Target: DUF1064 domain-containing protein, from bacteria.

Target sequence: MNFSKYHAKPVTIDGIRFASQKEGSRYCELKVLARAGKISDLQLQVPFVLSKAHRRTGEKRMTSGKKYVADFVYYDCINKRQVVEDVKGFRTKEYLVKREWMFEKYGIEIHEV

Starting binder sequence: DDLRKFIETGIKLAISYAKKGEVDKAKSTMDKIVKKIDDKDKILFNSLLKELDPDGYYPELYQLAKIYLAQ

The predicted pose of the binder on its target:
């Protein structure tokens, strides 16, 4: 049956709902690494502000800000650096803009898995 | 032949890799098991996994196996 080809199949692990099995699988991999002492401080769904809301001259409404939400953030104990991670897939044009924005604003190269 | 022994040996190996933080090898070992068992074997697989990690030290291997078996 090809039911899953047209609908992402969510998975719940440790009471956390992941939108796809691939995200859930990566979470499990990172937990194994954490238990072995290879990474620490694992965080999920971490927002990074790209632009702040503001009011244009002469307008009543604030602009909406822009943010990038990383799937995972953790400390790599071996290389002694923070890693900002996104579970791979072909990305929308919006993601590609945000990826470059993350590098320009924060100097962060997103690790795509 | 000895399906139980195949599964048991594979799970022990995957746990050993996980304890060392060798995630790719642990995953690869689990993939090899999943590819060789059928839906009727899932109960045996889950039982052996629980038996070989009774303290639940590596529940992550159990979740990875569930994800692969659901495919």
């Amino acid at each position: 049956m090809n039911f899953s080809k047209y609908h992402a199949k969510p998975v719940t692990i440790d009471g956390i709902r992941f939108a796809s099995q691939k995200e859930g699988s990566r979470y499990c991999e990172l937990k194994v690494l954490a238990r072995a002492g290879k990474i620490s401080d694992l965080q999920l769904q971490v927002p990074f502000v790209l632009s702040k809301a503001h009011r244009r001259t002469g307008e009543k409404r604030m602009t909406s800000g822009k943010k990038y939400v990383a799937d995972f953030v953790y400390y790599d104990c071996i290389n002694k650096r923070q890693v900002v991670e996104d579970v791979k897939g072909f990305r929308t044009k919006e993601y590609l803009v945000k990826r470059e924005w993350m590098f320009e604003k924060y100097g962060i190269e997103i690790h795509e898995v | 032949d000895d399906l139980r022994k195949f599964i048991e040996t594979g799970i022990k190996l995957a746990i050993s890799y996980a304890k060392k933080g060798e995630v790719d090898k642990a995953k690869s070992t689990m993939d090899k098991i999943v590819k060789k068992i059928d839906d009727k074997d899932k109960i045996l697989f889950n039982s052996l996994l629980k038996e070989l990690d009774p303290d639940g030290y590596y529940p992550e291997l159990y979740q990875l196996a569930k994800i692969y078996l659901a495919q």

Every structure here is modelled, and every change in binding is a computed estimate from a structure prediction, not a laboratory measurement.

The starting design serves as the first template. What does the mutant Asp31Ile + Tyr58Phe + Ala70Ser do, with changes in the binder's helix 2, a loop and helix 4?

Prediction: Computed binding goes up by a large margin, and all three mutations enter the template. Ser70 forms a hydrogen bond to target Gln21, which Ala70 only brushes. Tyr58 loses its packing on target Arg35 when it becomes Phe, and residue 31 has no steady target contact before or after. Elsewhere, binder Leu61 now packs on target Val32. The serine's added hydroxyl probably helps, but the three mutations are never separated, so none earns the credit alone.

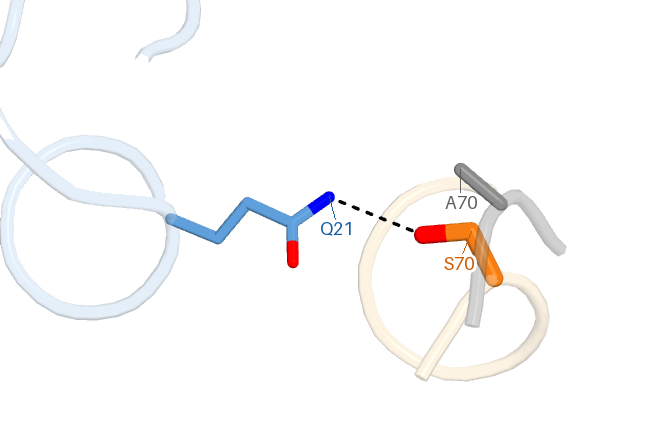
Close-up of Ala70Ser, with the old side chain gray, the new one orange and target Gln21 blue. Only one of the repeated predictions is pictured each time, with dashes for its possible hydrogen bonds; the text counts only contacts that most of the models share.

How does Ile67Asn + Gln71Tyr, at the end of helix 4 and in the tail after it, compare with this template?

Prediction: It scores far below, so the template stays. Ile67 packs on target Gln21; Asn67 instead hydrogen-bonds to target Ser25. Tyr71 finds no steady partner, where Gln71 at least grazes Gln21, and Leu61 loses its packing on Val32. A likely factor is that asparagine is smaller and more polar than isoleucine, so its new hydrogen bond comes at the expense of greasy packing. The pair leaves each mutation's share open.

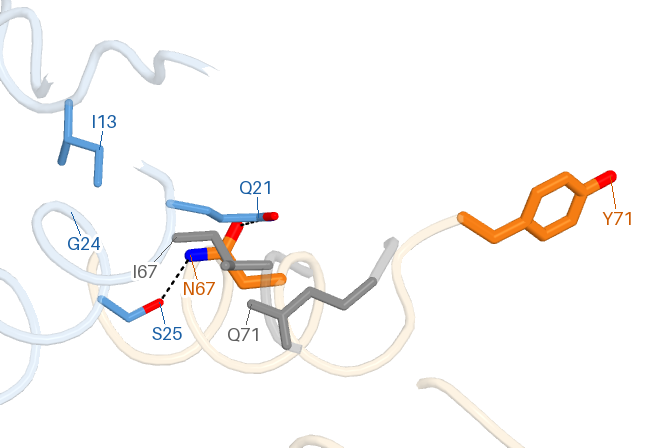
Close-up of Ile67Asn + Gln71Tyr beside target Ile13, Gln21, Gly24 and Ser25.

What if two glutamates come in together, as Lys19Glu in helix 1 and Gln63Glu in helix 4?

Prediction: Predicted binding is much weaker, and neither mutation is kept. Residue 19 only skims target Ala36, as lysine or as glutamate. The clearer change is at 63, where Gln packs on target Ile13 and Cys28 but Glu merely brushes them. Leu61 also lets go of Val32. Lost packing fits the drop, though the contacts don't show which mutation matters more.

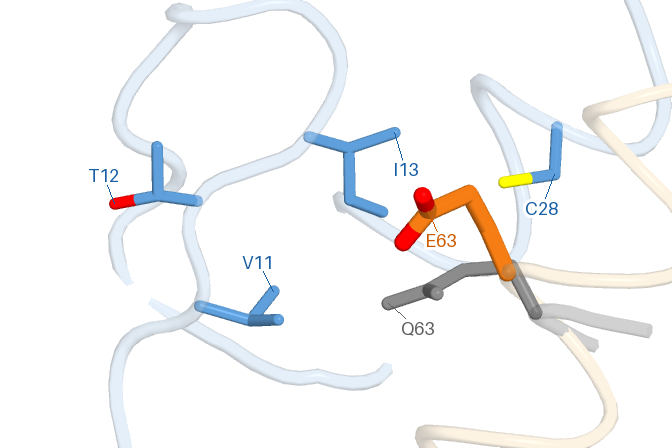
Close-up of Gln63Glu with target Val11, Thr12, Ile13 and Cys28.

Next comes Lys20Glu + Leu64Thr + Ile67Arg, one mutation at the end of helix 1 and two in helix 4. Does the interface accept it?

Prediction: No, computed binding goes down sharply and the template is unchanged. In the template, Leu64 packs on target Ser25, Cys28 and Glu29, Ile67 packs on Gln21, and Lys20 lies loosely near Lys38. In the mutant, the model cannot place any of the three new side chains with confidence. Two greasy residues have given way to a smaller, polar one and a charged one, which plausibly weakens the packing. The separate effects remain unknown.

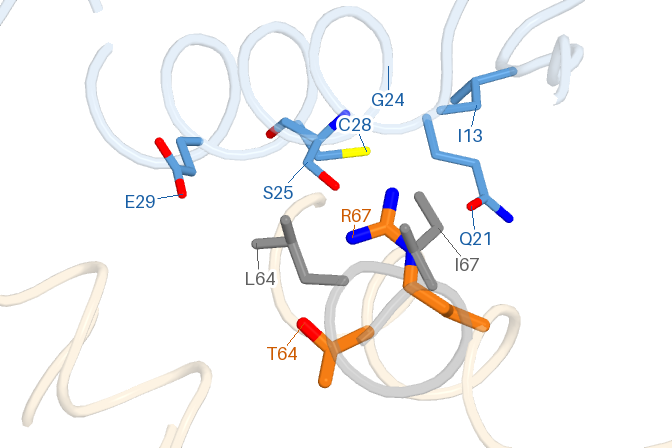
Close-up of Leu64Thr + Ile67Arg, laid onto the earlier design's pose, near target Ile13, Gln21, Gly24, Ser25, Cys28 and Glu29.

What becomes of helix 4 when it carries Glu60Asn + Gln63Lys + Ile67Lys?

Prediction: The mutant scores far below the template and is dropped. Glu60 packs on target Cys28, Lys31 and Arg35 and forms a salt bridge with Arg35, although it also sits near the like charge of target Asp14. Gln63 packs on Ile13 and Cys28, and Ile67 on Gln21. None of the replacements settles into a reliable position. Asparagine carries no charge to pair with Arg35, which may contribute, but three mutations at once hide their individual effects.

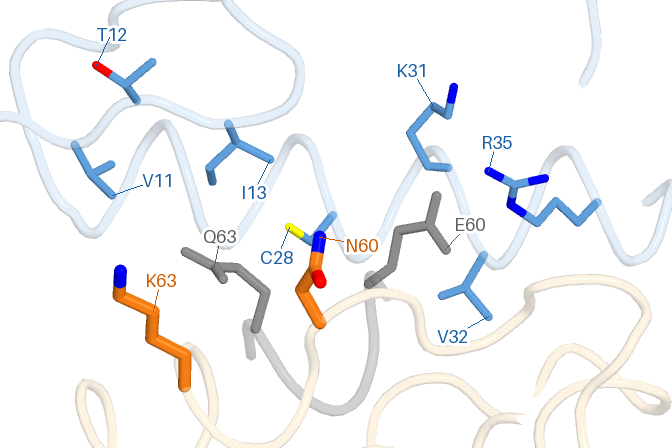
Close-up of Glu60Asn + Gln63Lys, laid onto the earlier design's pose, with target Val11, Thr12, Ile13, Cys28, Lys31, Val32 and Arg35.

Is Ile67Ser tolerated in helix 4 when it is the only mutation?

Prediction: It is not; predicted binding is far weaker, and Ile67 remains. Isoleucine's packing on target Gln21 disappears, while Ser67 gains a hydrogen bond to target Ser25. Because nothing else is mutated, the loss belongs to this change. The small, polar serine probably cannot replace the greasy surface that isoleucine offers, even with a new hydrogen bond.

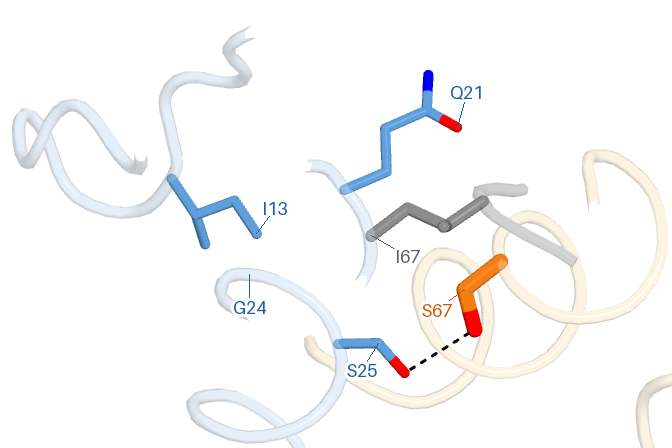
Close-up of Ile67Ser beside target Ile13, Gln21, Gly24 and Ser25.

Leu64Val, also in helix 4, swaps one greasy side chain for a slightly smaller one. How much does that matter?

Prediction: A great deal: computed binding falls far below the template's, and leucine stays. Leu64 packs on target Ser25, Cys28 and Glu29, whereas Val64 keeps only Cys28. Both side chains are hydrophobic, so the likely issue is size, with valine too short to cover the same patch of the target helix.

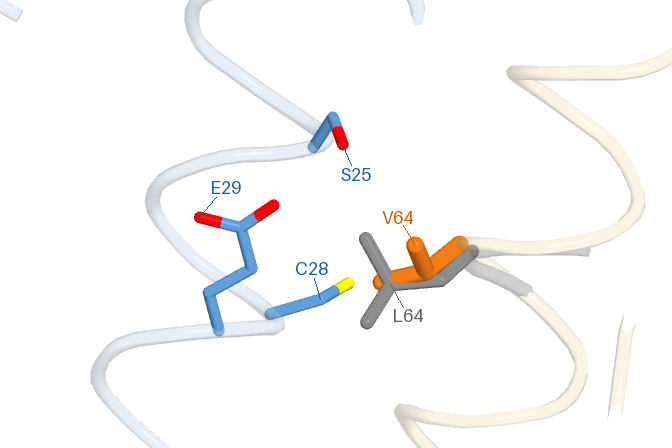
Close-up of Leu64Val with target Ser25, Cys28 and Glu29.

What follows from Val23Arg, in helix 2, combined with Gly56Tyr, in a loop?

Prediction: Predicted binding is much weaker, and the template keeps Val23 and Gly56. Val23 packs on target Glu29, Val32 and Leu33; Gly56 just grazes Arg35. Neither new side chain has a dependable position in the model. Arginine could in principle attract Glu29, but it is also long and charged where valine meets two greasy target residues, a plausible reason for the loss. Tyr56 may share the blame.

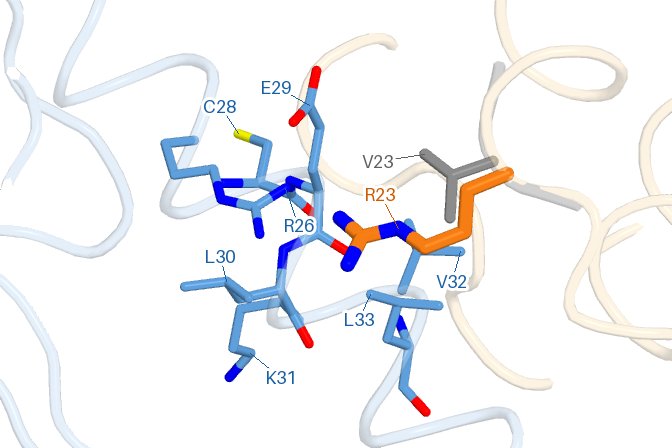
Close-up of Val23Arg, laid onto the earlier design's pose, near target Arg26, Cys28, Glu29, Leu30, Lys31, Val32 and Leu33.

Gly21 sits in the loop between helices 1 and 2. Can it become Glu, as the single mutation Gly21Glu?

Prediction: The mutant scores far below the template, so glycine stays. Gly21 lies lightly against target Leu33, Ala36 and Lys38, and the model is unsure where Glu21 goes. A negative charge near Lys38 might look attractive, yet it brings no predicted benefit. The added bulk, where glycine has no side chain at all, is a reasonable suspect.

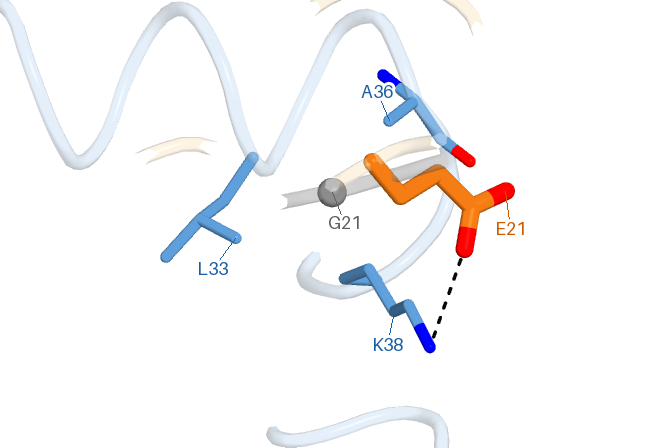
Close-up of Gly21Glu with target Leu33, Ala36 and Lys38.

What do two large aromatics do, placed as Ala18Trp in helix 1 and Asp55Trp in a loop?

Prediction: Computed binding goes down steeply, and both mutations are discarded. Ala18 makes slight contact with target Val32 and Ala36, and Asp55 with Arg35. Neither tryptophan is placed reliably. Trp is far larger than Ala, so crowding near residue 18 is possible, but the pair cannot show which position causes the harm.

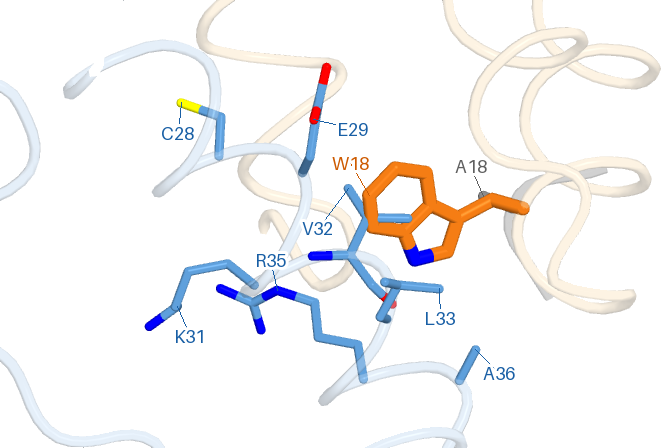
Close-up of Ala18Trp, laid onto the earlier design's pose, with target residues including Val32, Leu33, Arg35 and Ala36.

How does the mutant Lys20Asp + Gly21Trp + Ile67Ser fare, with two changes near the end of helix 1 and one in helix 4?

Prediction: It scores far below the template, which again stands. Lys20 and Gly21 touch target Lys38 only lightly, Gly21 also skims Leu33 and Ala36, and Ile67 packs on Gln21. All three replacements lack a trustworthy position. Ile67Ser is already harmful alone, so it probably contributes here; what the other two add cannot be read from this mutant.

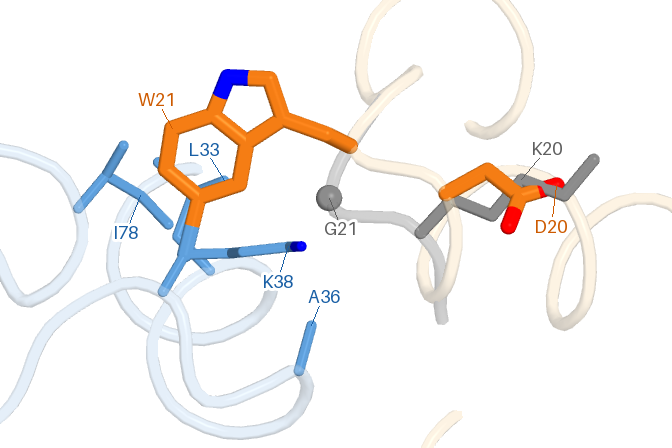
Close-up of Lys20Asp + Gly21Trp with target Leu33, Ala36, Lys38 and Ile78.

What does the single mutation Ala26Leu do in helix 2?

Prediction: Predicted binding is stronger, a clear gain, and Leu26 joins the template. Ala26 has no steady target contact, while Leu26 packs on target Val32. The surroundings shift too. Lys20 gains a backbone hydrogen bond to Lys38, Ile67 packs on Gly24, and Tyr68 hydrogen-bonds to Glu29; in exchange, Val23 loses Val32 and Lys27 loses its salt bridge with Glu29. The larger greasy side chain meeting a greasy target residue is the likeliest source of the gain.

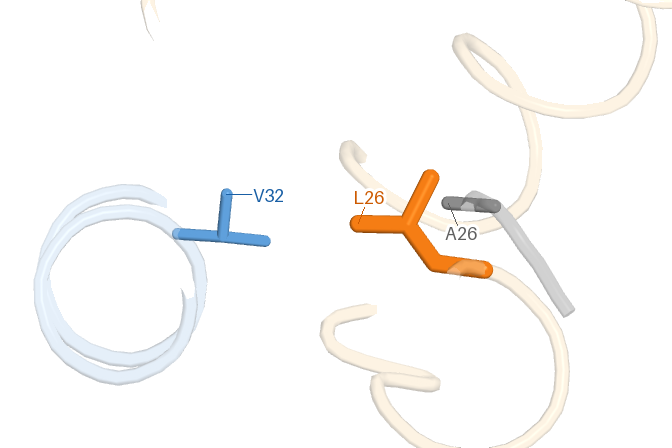
Close-up of Ala26Leu beside target Val32.

With Leu26 in place, what is the effect of Lys19Ala in helix 1 together with Leu64Gln in helix 4?

Prediction: Computed binding goes down by a large margin, and the template holds. Residue 19 grazes Ala36 either way. Leu64 packs on target Ser25 and Cys28, but Gln64 keeps only Cys28. Glu60 also loses its packing on Cys28 and Lys31, and new packing by Tyr57 on Arg35 and Tyr68 on Glu29 does not make up the difference. Glutamine's polarity is a probable handicap at 64, though Lys19Ala is not ruled out.

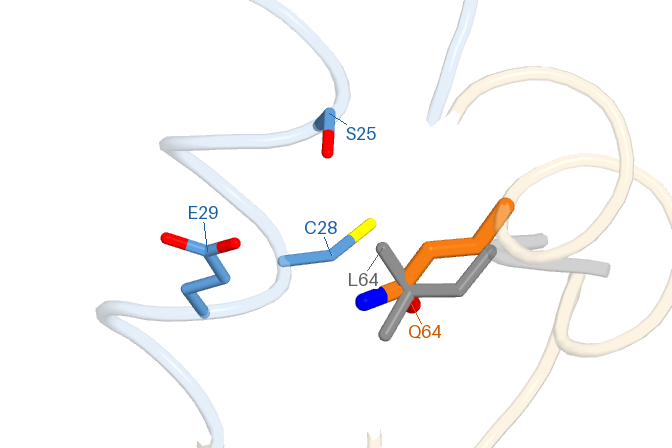
Close-up of Leu64Gln with target Ser25, Cys28 and Glu29.

Lys27Arg keeps a positive charge in helix 2, while Gln63Asp adds a negative one in helix 4. Where does this mutant land?

Prediction: It scores above the template, a clear improvement, and both mutations are carried forward. Arg27 forms a salt bridge with target Glu29, which Lys27 only brushes, despite the like charge of nearby target Arg26. Asp63 keeps packing on Ile13 but loses Cys28 and sits near the like charge of Asp14. Val23 regains Val32, Ile67 reaches Val11, and Gln71 hydrogen-bonds to Gln21. The Arg27–Glu29 attraction is a sensible explanation, but the two mutations are not tested apart.

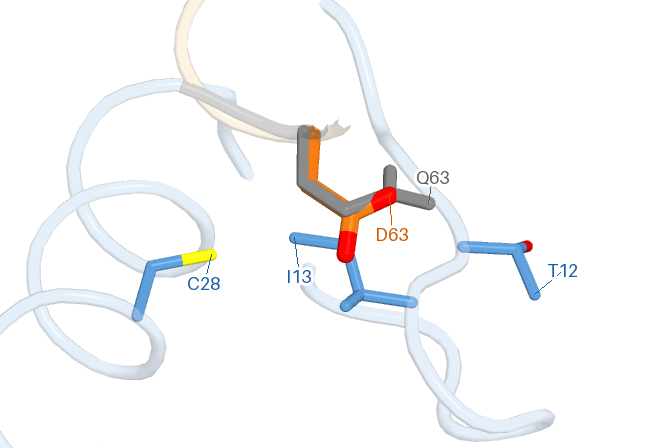
Close-up of Gln63Asp with target Thr12, Ile13 and Cys28.

Do two polar replacements in loops, Gly21Asp + Phe58His, suit this new template?

Prediction: They don't; predicted binding is much weaker, and both are rejected. On paper the contacts look rich: Asp21 forms a salt bridge with target Lys38, and His58 a hydrogen bond to Arg35. But the backbone hydrogen bonds from Gly21 and Lys20 to Lys38 vanish, as do Phe58's packing on Arg35, Leu26's on Val32 and Glu60's on Cys28. The new polar contacts apparently cost too much elsewhere, with the two mutations' shares unresolved.

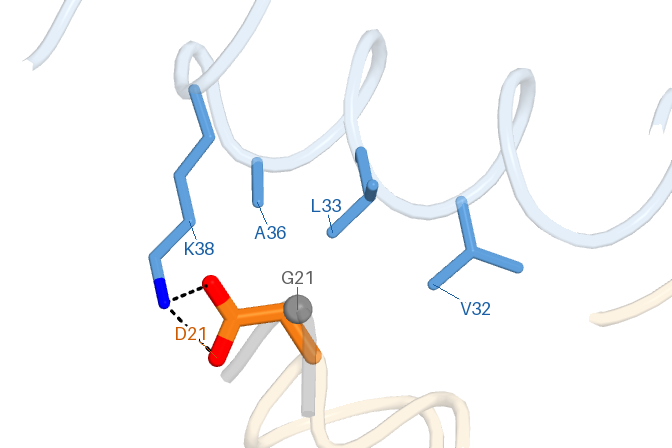
Close-up of Gly21Asp with target Val32, Leu33, Ala36 and Lys38.

What happens when Val23, in helix 2, is trimmed by Val23Ala alone?

Prediction: Computed binding goes down, clearly though not drastically, and valine stays. Ala23 still packs on target Glu29 and Leu33 but no longer on Val32. Ala18 moves in on Val32, yet Tyr57's backbone hydrogen bond to Arg35 and Gln71's hydrogen bond to Gln21 are lost. Alanine's smaller greasy surface is the probable cause.

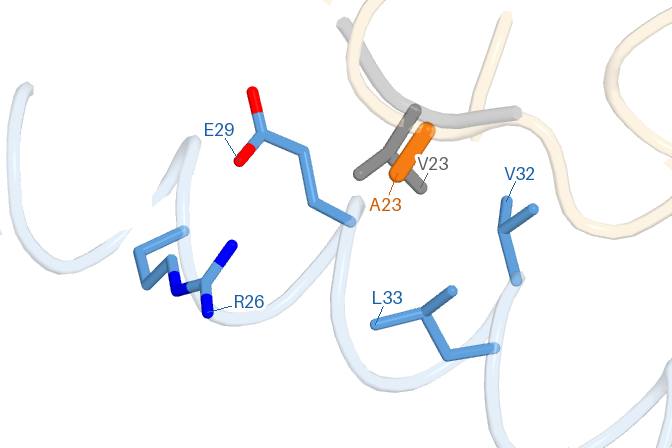
Close-up of Val23Ala with target Arg26, Glu29, Val32 and Leu33.

And if Glu60, in helix 4, loses its charged side chain through Glu60Ala alone?

Prediction: The mutant scores far below the template, and Glu60 is retained. Glu60 packs on target Cys28, Lys31 and Val32 and forms salt bridges with Lys31 and Arg35; Ala60 has no steady target contact. Tyr68 gains contact with Glu29, but Asp63 loses Ile13 and Gly21 loses its backbone hydrogen bond to Lys38. Removing a negative charge that faces two positive ones is the natural explanation.

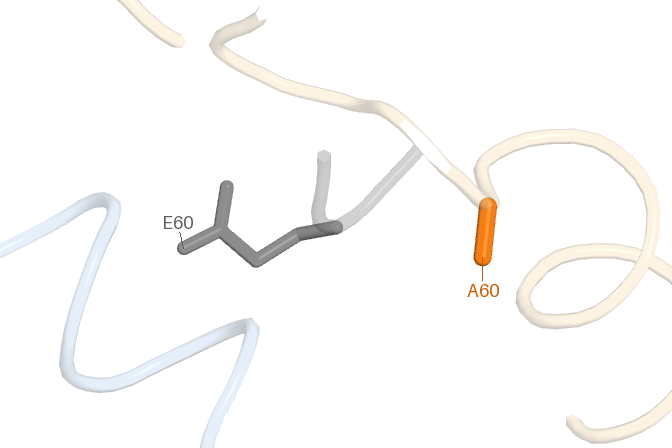
Close-up of Glu60Ala, with the old binder laid onto the new pose and no target residue close enough to be drawn.

Which design is best overall? It is the template that gained Lys27Arg + Gln63Asp, and its predicted binding is far stronger than the starting design's.

Best binder sequence: DDLRKFIETGIKLAISYAKKGEVDKLRSTMIKIVKKIDDKDKILFNSLLKELDPDGYFPELYDLAKIYLSQ

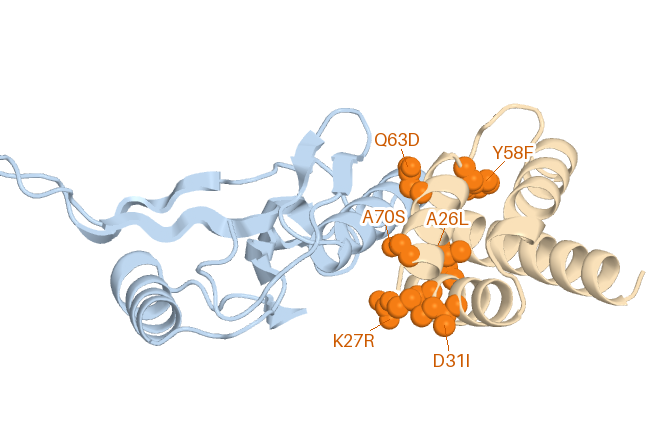
The whole complex, target pale blue and binder pale orange, with side chains that differ from the starting design as orange spheres.

What, then, does this target want from a binder?

Prediction: The predictions favor a greasy face on helices 2 and 4, edged with well-placed charge. At 64, leucine is favored: valine alone is much worse, and mutants with threonine or glutamine also fail. At 67, isoleucine is favored over serine, and mutants carrying asparagine, lysine or arginine there do poorly too. Position 23 suits valine better than alanine, and position 26 suits leucine better than alanine, both near target Val32.

Charge pays where it meets its opposite. Glu60 faces target Lys31 and Arg35, and removing it is costly. Arg27 pairs with Glu29, though its benefit is seen only alongside Asp63. Position 63 is less clear: Asp appears in an improved mutant, while Glu and Lys appear in failed ones, always with other mutations. Ser70, which hydrogen-bonds to Gln21, likewise arrives with companions.

Gly21 is best left as glycine. Glu alone is harmful there, and mutants with Trp or Asp fail as well, even when Asp pairs with Lys38. The broader caution is that a new hydrogen bond or salt bridge doesn't guarantee stronger predicted binding if it costs packing or disturbs neighbouring contacts.